# Reshaping a nanobody against a YwqK family antitoxin

The target was a YwqK family antitoxin from a Flavobacteriia toxin-antitoxin system. The binding site lay mostly on its strands, where aromatic and aliphatic side chains mixed with a few charged ones.

Target sequence: MYNYNSIHKALAVGIVLAWVMFHFFTREKNDLKYNNGKPIRTGEVVENLNEGQWVWYHPNGAKNIVGNYHKGKREGVWTIYDSLGQIKMKSNYQNNLLNGEQVYFDQNGKVARTLLYKNDQVVGSH

Starting nanobody: QVKLEESGGGSVQTGGSLRLTCAASGRTFSINSMGWFRQAPGKEREFVSGIELIDGRTGYADSVKGRFTISRDNAKNTVDLQMNSLKPEDTAIYYCAASKMLLGPFLEVTIDYWGQGTQVTVSS

In silico complex, binder last:
């Protein structure tokens, strides 16, 4: 005896399970390495969008850029370093827009300039 | 917001020179670096050269060091790429790029604005 409704329910459950497993396994690292084996970048991708902390490196292994994404958009503080580990710039992002302070540092690690942004528009400086 | 317009592309023979210009317009105050990427047929787009607009620090891909020179003109709001000693492997579409970030990683994921591209063809 052939149960037509049981076959369709089994197919529907199989499609749902495959869909759930696809989305579970779409969390992946987007890592890359230089020829010397040191990382170029590390970070996660969720549903084809950058997510969480991402780090880029200089060829000598020192951090170059560190920042966070949320659903592919820059969020929070993004920091750029020179190859000696000194901070060159910090920028504040909200929803991929500059929002808050953007701070430039000189070669001695002192603040050289600060810009204040509101949604990509400069609203102050010092 | 920011519009980037390239000019200066074209065809030259091996050993020749071209000068590319990128003009930025719109809300350019938030732009901290500008530069050039290129894409040859069948290859990924790659960094060529860049310049930090505030302090003038430059960067070059190894394949173009010594042959290409990037410069800026803050009065004209332009960035130029002087390309000398051109080789057939320099054939590509060249894209102007601009970022709200300093010239750090040579990755296109940090680029906020792109030009439309200009063809450079170097024949044997």
């Amino acid at each position: 005896m052939y149960n037509y409704n049981s076959i369709h329910k089994a197919l529907a459950v199989g499609i749902v399970l495959a869909w759930v497993m696809f989305h579970f396994f779409t969390r992946e690292k987007n890592d890359l390495k230089y020829n010397n084996g040191k990382p170029i970048r590390t970070g996660e991708v969720v549903e084809n969008l950058n997510e969480g902390q991402w780090v880029w490196y200089h060829p000598n292994g020192a951090k170059n850029i560190v920042g966070n994404y949320h659903k592919g958009k820059r969020e929070g503080v993004w920091t750029i370093y020179d190859s000696l580990g000194q901070i060159k710039m910090k920028s504040n992002y909200q929803n991929n827009l500059l929002n808050g302070e953007q701070v430039y540092f000189d070669q001695n690690g002192k603040v050289a300039r600060t810009l204040l942004y509101k949604n990509d528009q400069v609203v102050g400086s010092h | 917001q920011v519009k980037l317009e390239e000019s200066g592309g074209g065809s030259v023979q091996t050993g020749g020179s071209l000068r590319l210009t990128c003009a930025a317009s719109g809300r350019t105050f938030s732009i901290n670096s500008m530069g050039w990427f290129r894409q040859a047929p069948g290859k990924e787009r790659e960094f060529v050269s860049g310049i930090e607009l505030i302090d003038g620090r430059t960067g070059y891909a190894d394949s173009v060091k010594g042959r290409f020179t990037i410069s800026r003109d803050n009065a004209k709001n332009t960035v130029d790429l002087q390309m000398n000693s051109l080789k057939p492997e320099d054939t590509a579409i060249y894209y102007c790029a601009a970022s709200k970030m300093l010239l750090g990683p040579f990755l296109e994921v940090t680029i906020d604005y792109w030009g439309q591209g200009t063809q450079v063809t170097v024949s044997s």

Every structure and effect described here came from computational prediction, not measurement. Residues are numbered sequentially along each chain, rather than by an antibody scheme. Each step was compared with its parent, the best design up to that point, and only swaps that improved on the parent were carried forward.

## Step 1: Ser30→Glu

In the Ser30→Glu variant, predicted binding was weaker than in the parent. Ser30 in CDR1 had rested against target Tyr117. Glutamate may have been repelled by nearby target Asp120, but the modelled complex was too uncertain to show this.

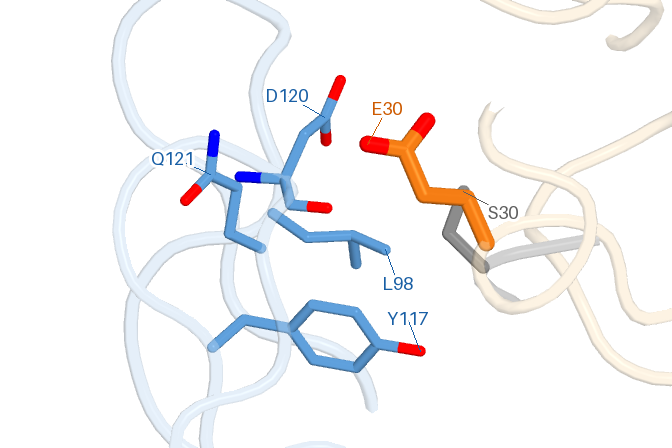
Ser30→Glu laid onto the parent's pose near target Tyr117 and Asp120, with the old side chain gray, the new one orange and target residues blue. Here and below, any dashes link polar atoms that lie close in one sampled model; a bond that most other predictions lack is treated as absent in the text.

## Step 2: Asn32→Trp/Ile54→Ala/Pro105→Ile

The prediction flagged an affinity loss for Asn32→Trp/Ile54→Ala/Pro105→Ile. Asn32 in CDR1 had hydrogen-bonded to target Gln102 and Tyr104, Ile54 in CDR2 had touched that same tyrosine, and Pro105 in CDR3 had met target Trp56 and Ile65. The variant could not be placed reliably, and no single swap could be blamed.

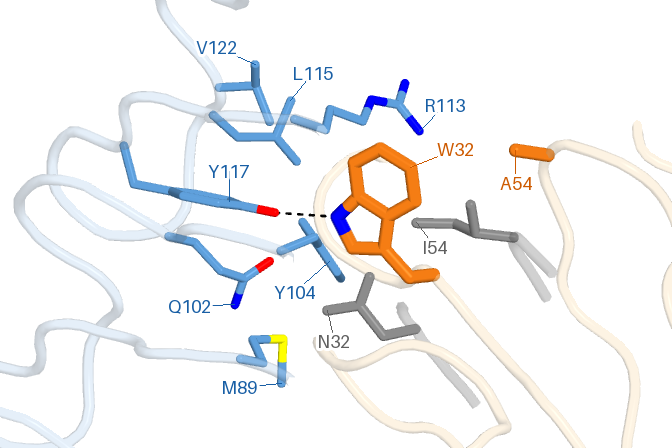
Asn32→Trp/Ile54→Ala with target Gln102, Tyr104 and Arg113.

## Step 3: Arg57→Ile

For the Arg57→Ile variant, computed affinity declined. Arg57 in CDR2 had sat close to target Lys88, so removing its positive charge might have eased a repulsion. That contact did not explain the loss, and isoleucine's position remained unresolved.

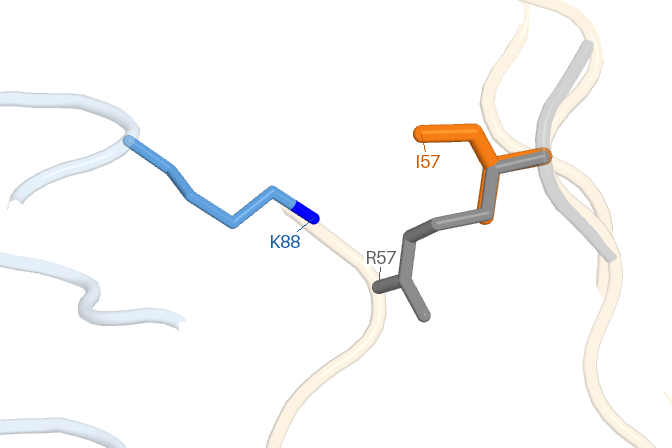
Arg57→Ile laid onto the parent's pose beside target Lys88.

## Step 4: Glu52→Asp/Arg57→Ser/Met101→Pro

Glu52→Asp/Arg57→Ser/Met101→Pro was predicted to be unfavorable for binding. Glu52 in CDR2 had formed a salt bridge with target Lys88, close to binder Arg57, while Met101 in CDR3 had nestled against target Ile65, Trp78 and Ile80. Aspartate's shorter reach or proline's backbone constraint could have hurt, though no dependable structure emerged.

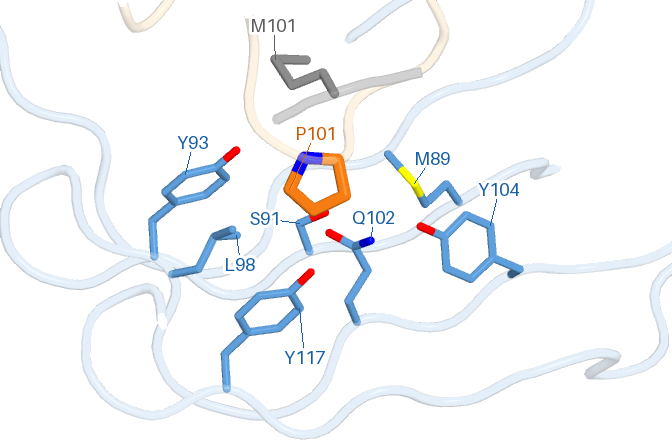
Met101→Pro with target Met89, Tyr93 and Leu98.

## Step 5: Met101→Leu

With Met101→Leu, the modelled hold on the target was weaker than the parent's. Leucine is hydrophobic like methionine but branched, and may have fitted target Ile65, Trp78 and Ile80 less easily within this version of the loop. Its own contacts could not be assigned.

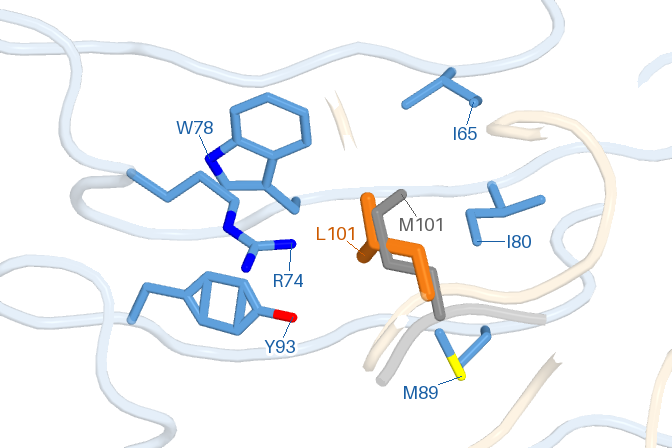
Met101→Leu with target Ile65, Trp78 and Ile80.

## Step 6: Arg57→Trp

Arg57→Trp was flagged for a predicted loss of affinity. A large aromatic group replaced the positive charge near target Lys88, leaving the binding geometry uncertain. As with isoleucine, removing an apparent repulsion brought no benefit.

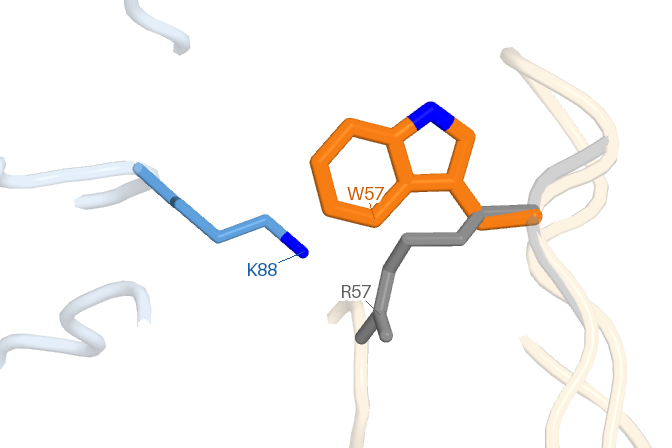
Arg57→Trp laid onto the parent's pose beside target Lys88.

## Step 7: Ser30→Arg

For Ser30→Arg, expected affinity fell. The small serine against target Tyr117 became long and positive, and the nanobody found no convincing placement. Since both charges had lost here, size may have mattered more than sign.

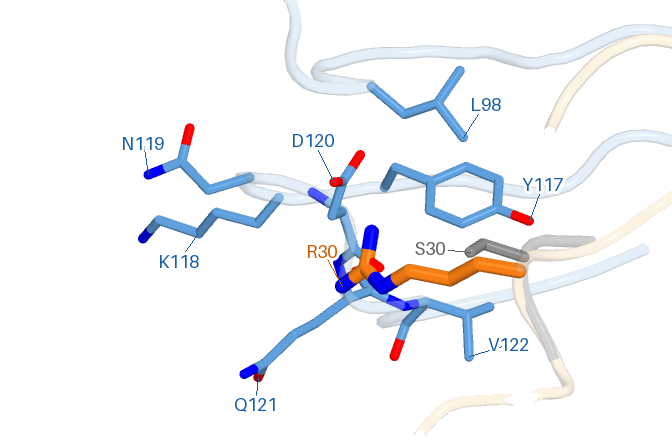
Ser30→Arg laid onto the parent's pose near target Tyr117 and Asp120.

## Step 8: Leu107→Phe

Leu107→Phe had an unfavorable effect on computed binding. Leu107 in CDR3 had leaned on target Trp56. Phenylalanine can stack against tryptophan, but no trustworthy complex supported such a pairing, and the loss went unexplained.

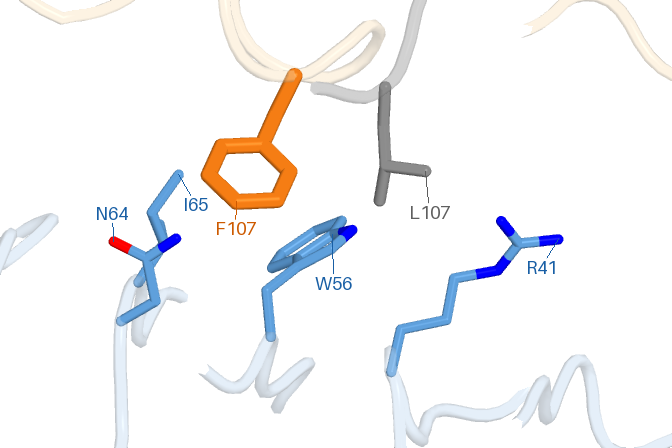
Leu107→Phe with target Trp56, Asn64 and Ile65.

## Step 9: Ser30→Tyr

The Ser30→Tyr variant was predicted to bind more weakly than the parent. Tyrosine kept a hydroxyl but added a bulky ring, whose contacts were unclear. Every larger residue tried here had lost, suggesting limited room beside target Tyr117.

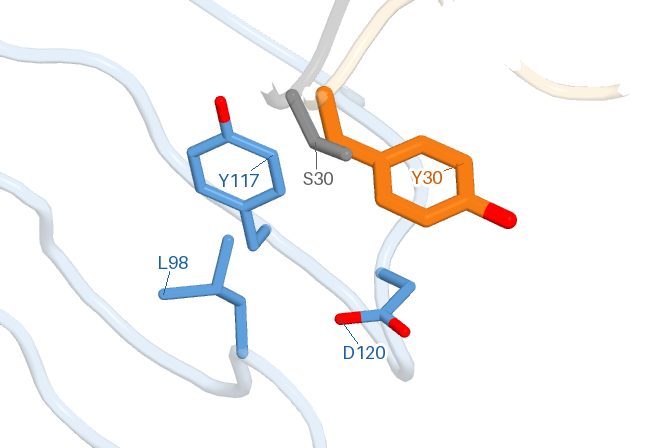
Ser30→Tyr with target Leu98, Tyr117 and Asp120.

## Step 10: Pro105→Tyr

The prediction flagged an affinity gain for Pro105→Tyr, and this variant became the parent. Proline had touched target Trp56 and Ile65, whereas tyrosine made no consistent contact with the target.

Elsewhere, binder Leu102 gained target Tyr104 and lost Lys88, binder Phe29 lost target Val122, and binder Met101 lost target Ile65. These shifts did not clearly explain the gain. Removing proline's constraint may have let CDR3 settle differently.

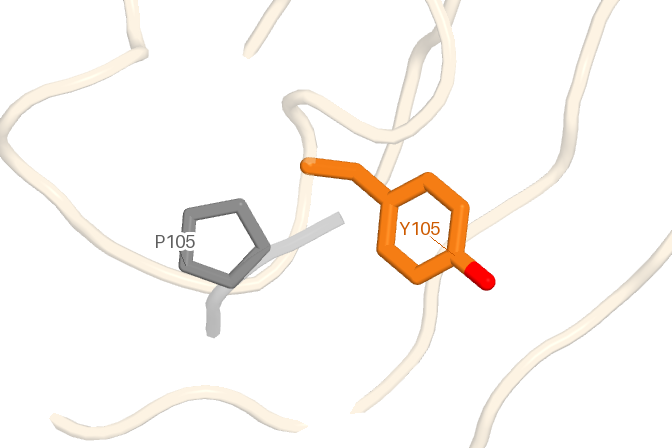
Pro105→Tyr with the old binder laid onto the new pose and no target residue close enough to draw.

## Step 11: Ile54→Asp/Lys100→Phe/Leu107→Gln

For Ile54→Asp/Lys100→Phe/Leu107→Gln, predicted affinity declined sharply. In the parent, Ile54 had touched target Arg113, and Leu107 had covered target Trp56 and Ile65. Lys100 in CDR3, although near positive target Arg74, had formed a salt bridge to target Asp120 and a hydrogen bond to the Asn96 backbone.

Phenylalanine's side chain can make neither bond, and glutamine suits a hydrophobic patch poorly. Either might have contributed, but the variant's structure was unreliable.

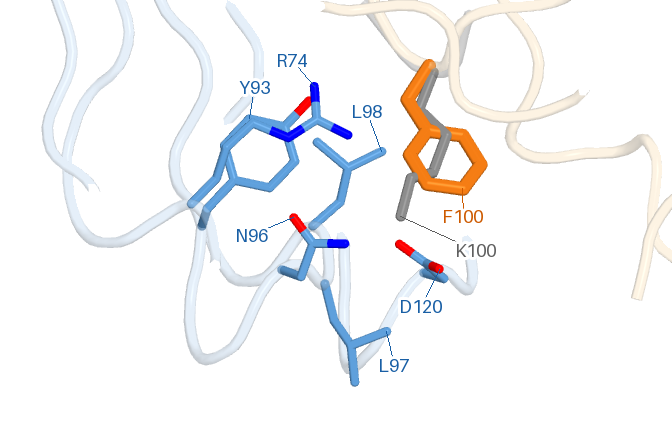
Lys100→Phe laid onto the parent's pose near target Arg74, Asn96 and Asp120.

## Step 12: Val109→Pro

Val109→Pro was strongly unfavorable for modelled binding. Val109 in CDR3 had lain against target Trp56. Proline removes a backbone hydrogen-bond donor and may have distorted the loop, although no clear binding arrangement was available to confirm this.

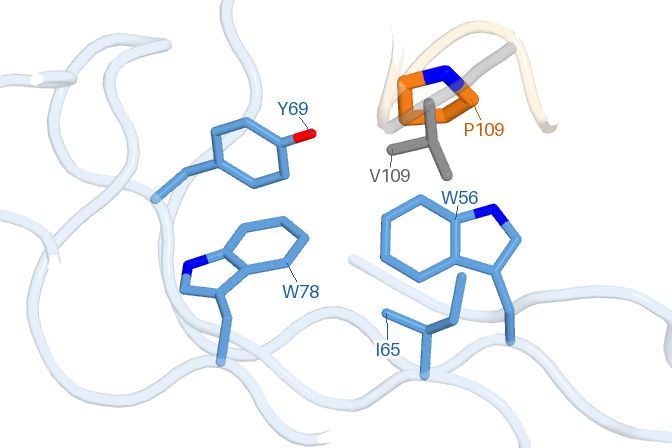
Val109→Pro with target Trp56, Ile65 and Trp78.

## Step 13: Leu107→Tyr

In the Leu107→Tyr variant, predicted binding was far weaker than in the parent. Leucine had fitted against target Trp56 and Ile65, while tyrosine could not be located with confidence. Like phenylalanine, it may have been hard to accommodate with the neighboring loop residues unchanged.

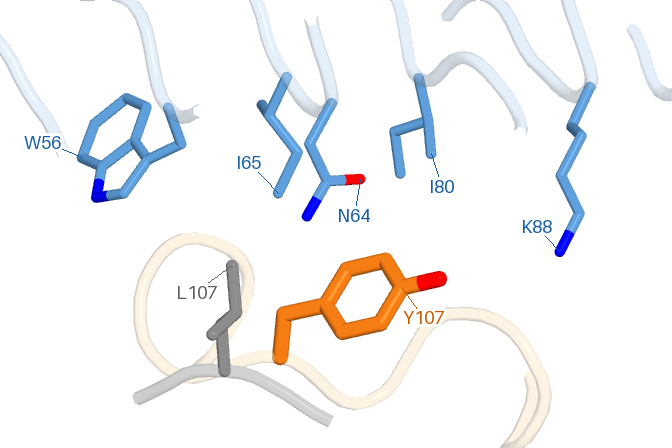
Leu107→Tyr with target Trp56, Asn64 and Ile65.

## Step 14: Leu102→Ile/Thr110→Val/Asp112→Tyr

Leu102→Ile/Thr110→Val/Asp112→Tyr was flagged for a large computed affinity loss. In CDR3, Leu102 had contacted target Met89, Gln102 and Tyr104, Thr110 had grazed target Ile65 and Arg74, and Asp112 had formed a salt bridge with that arginine. Losing the charge pair was a plausible cause, but the swaps were not separated and the new contacts were unknown.

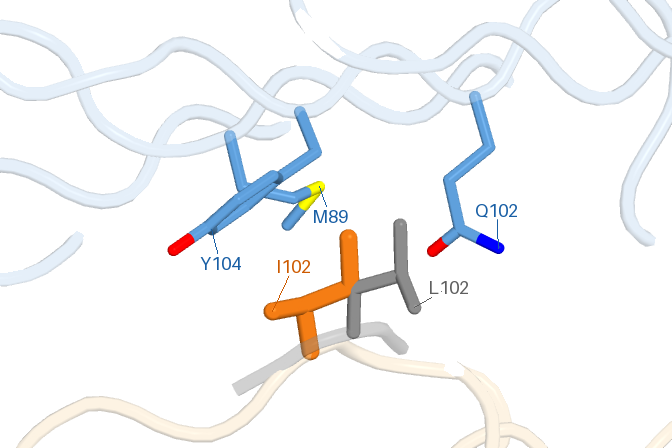
Leu102→Ile laid onto the parent's pose near target Met89, Gln102 and Tyr104.

## Step 15: Ser30→Trp/Met101→Trp/Tyr113→Lys

For Ser30→Trp/Met101→Trp/Tyr113→Lys, expected affinity dropped steeply. Binder Ser30 and Tyr113 had made only glancing contacts around target Asp120, whereas Met101 had sat among target Arg74, Trp78, Met89 and Tyr93. Either tryptophan could have crowded the interface, though the complex was too poorly defined to tell.

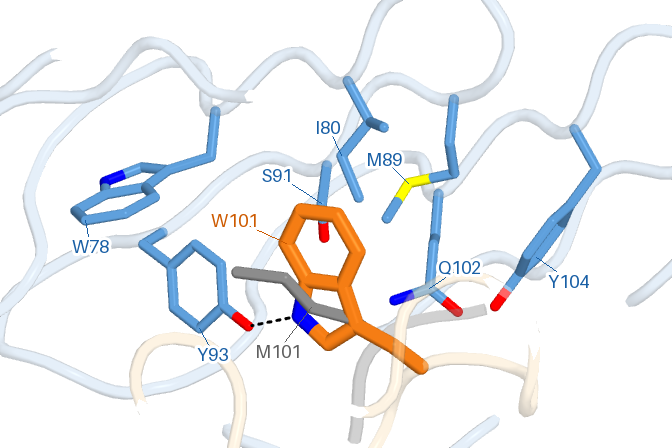
Met101→Trp with target Trp78, Met89 and Tyr93.

## Step 16: Met101→Leu

Met101→Leu, now on the parent carrying Tyr105, was predicted to be strongly unfavorable. Methionine had reached target Arg74, Trp78, Met89 and Tyr93, and substituting leucine again left the binding mode in doubt. This loop sequence, too, seemed to prefer the more flexible side chain.

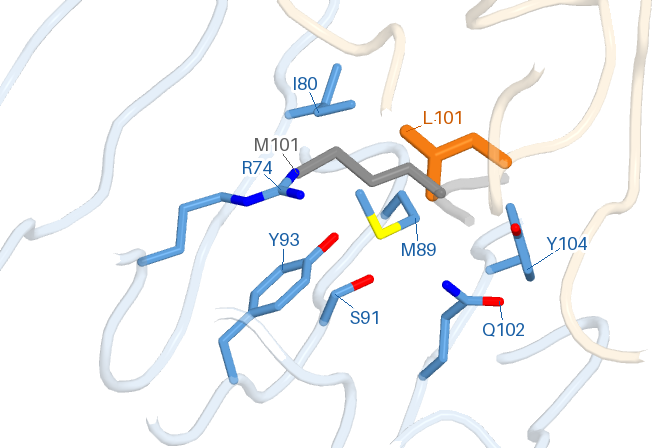
Met101→Leu with target Arg74, Met89 and Tyr93.

## Step 17: Met101→Leu/Leu103→Thr/Leu107→Tyr

In the Met101→Leu/Leu103→Thr/Leu107→Tyr variant, predicted binding was far stronger than in the parent, and all three CDR3 swaps were carried forward.

Leu101 kept methionine's contacts with target Arg74, Trp78 and Tyr93, gave up Met89, and added Ile65 and Ile80. Binder Leu103 had rested on target Lys88 and Tyr104, whereas the smaller threonine met Ile65. Binder Tyr107 retained target Trp56 and Ile65, reached Ile40, and hydrogen-bonded to Tyr34, Asn64 and the backbone of Tyr57. Binder Phe29 also gained contacts with target Leu115 and Val122, as did binder Thr110 with target Trp56.

Met101→Leu and Leu107→Tyr had each lost badly on the same parent, so their effects depended on context. Thr103 may have let the loop rearrange to seat both, but it was never tried alone, nor were the other two paired without it.

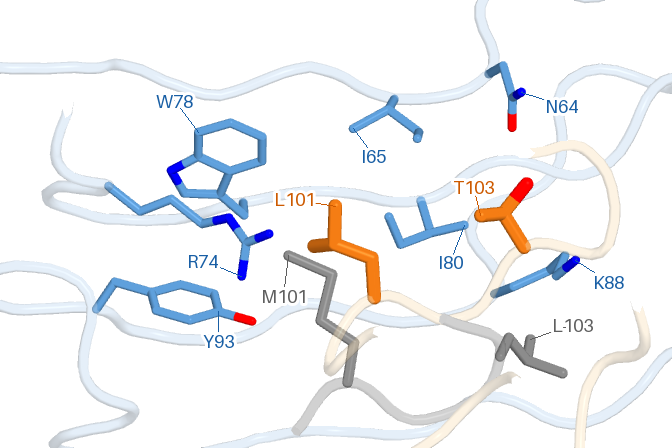
Met101→Leu/Leu103→Thr with target Ile65, Trp78, Ile80 and Lys88.

## Step 18: Glu52→Asp/Gly104→Pro/Val109→Pro

The prediction flagged a large affinity loss for Glu52→Asp/Gly104→Pro/Val109→Pro. The nanobody bound in a different pose, and Asp52 lacked glutamate's salt bridge to target Lys88. Binder position 104 had no lasting contact before or after. Pro109 kept target Trp56 and added Ile65, Trp78 and a backbone hydrogen bond to Arg74. The lost bridge or a stiffened CDR3 may have outweighed these local gains.

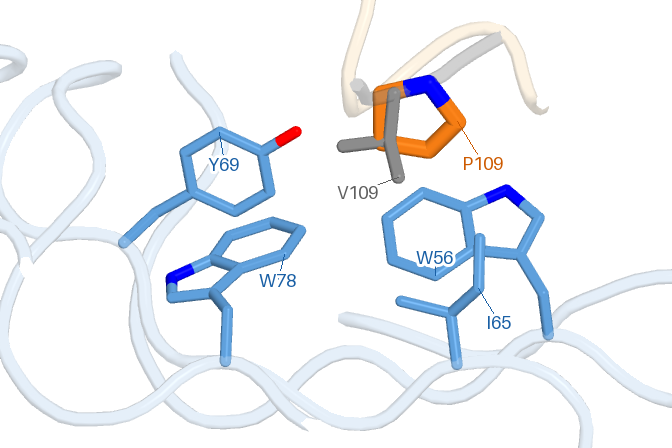
Val109→Pro near target Trp56, Ile65 and Trp78, with the old binder laid onto the new pose.

## The resulting design

The best design came from step 17 and carried Met101→Leu/Leu103→Thr/Pro105→Tyr/Leu107→Tyr. Its interface was modelled with confidence, and its predicted binding was far better than the starting nanobody's.

Final sequence: QVKLEESGGGSVQTGGSLRLTCAASGRTFSINSMGWFRQAPGKEREFVSGIELIDGRTGYADSVKGRFTISRDNAKNTVDLQMNSLKPEDTAIYYCAASKLLTGYFYEVTIDYWGQGTQVTVSS

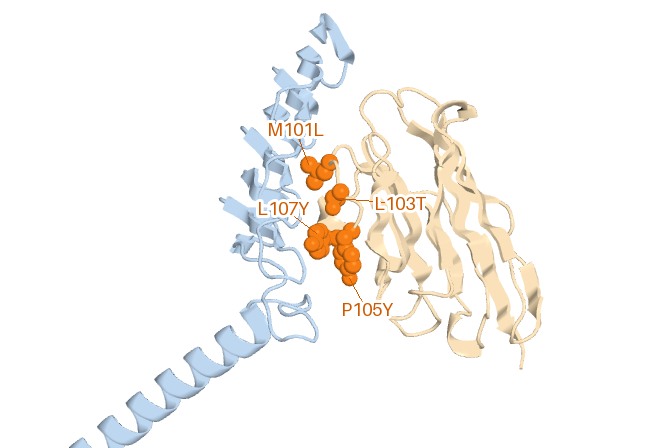
The final complex, with the target pale blue, the binder pale orange and side chains that differ from the start as orange spheres.

## What this target wants from a binder

The predictions favored a CDR3 that covered the target's hydrophobic strands. Binder Leu101 and Leu102 supplied aliphatic contacts, small Thr103 met target Ile65, and binder Val109 and Thr110 lay against target Trp56. Binder Tyr107 combined ring packing with hydrogen bonds. Leu101, Thr103 and Tyr107 were favored as a set, and tyrosine was preferred to proline at binder position 105 despite lacking a stable contact.

The favored designs also kept salt bridges from binder Glu52, Lys100 and Asp112 to target Lys88, Asp120 and Arg74, respectively, along with hydrophobic contacts from binder Phe29 and Ile54. None of these binder residues was probed alone.

The predictions argued against enlarging binder Ser30, making Arg57 hydrophobic, placing proline at 109, or introducing Leu101 or an aromatic residue at 107 in isolation.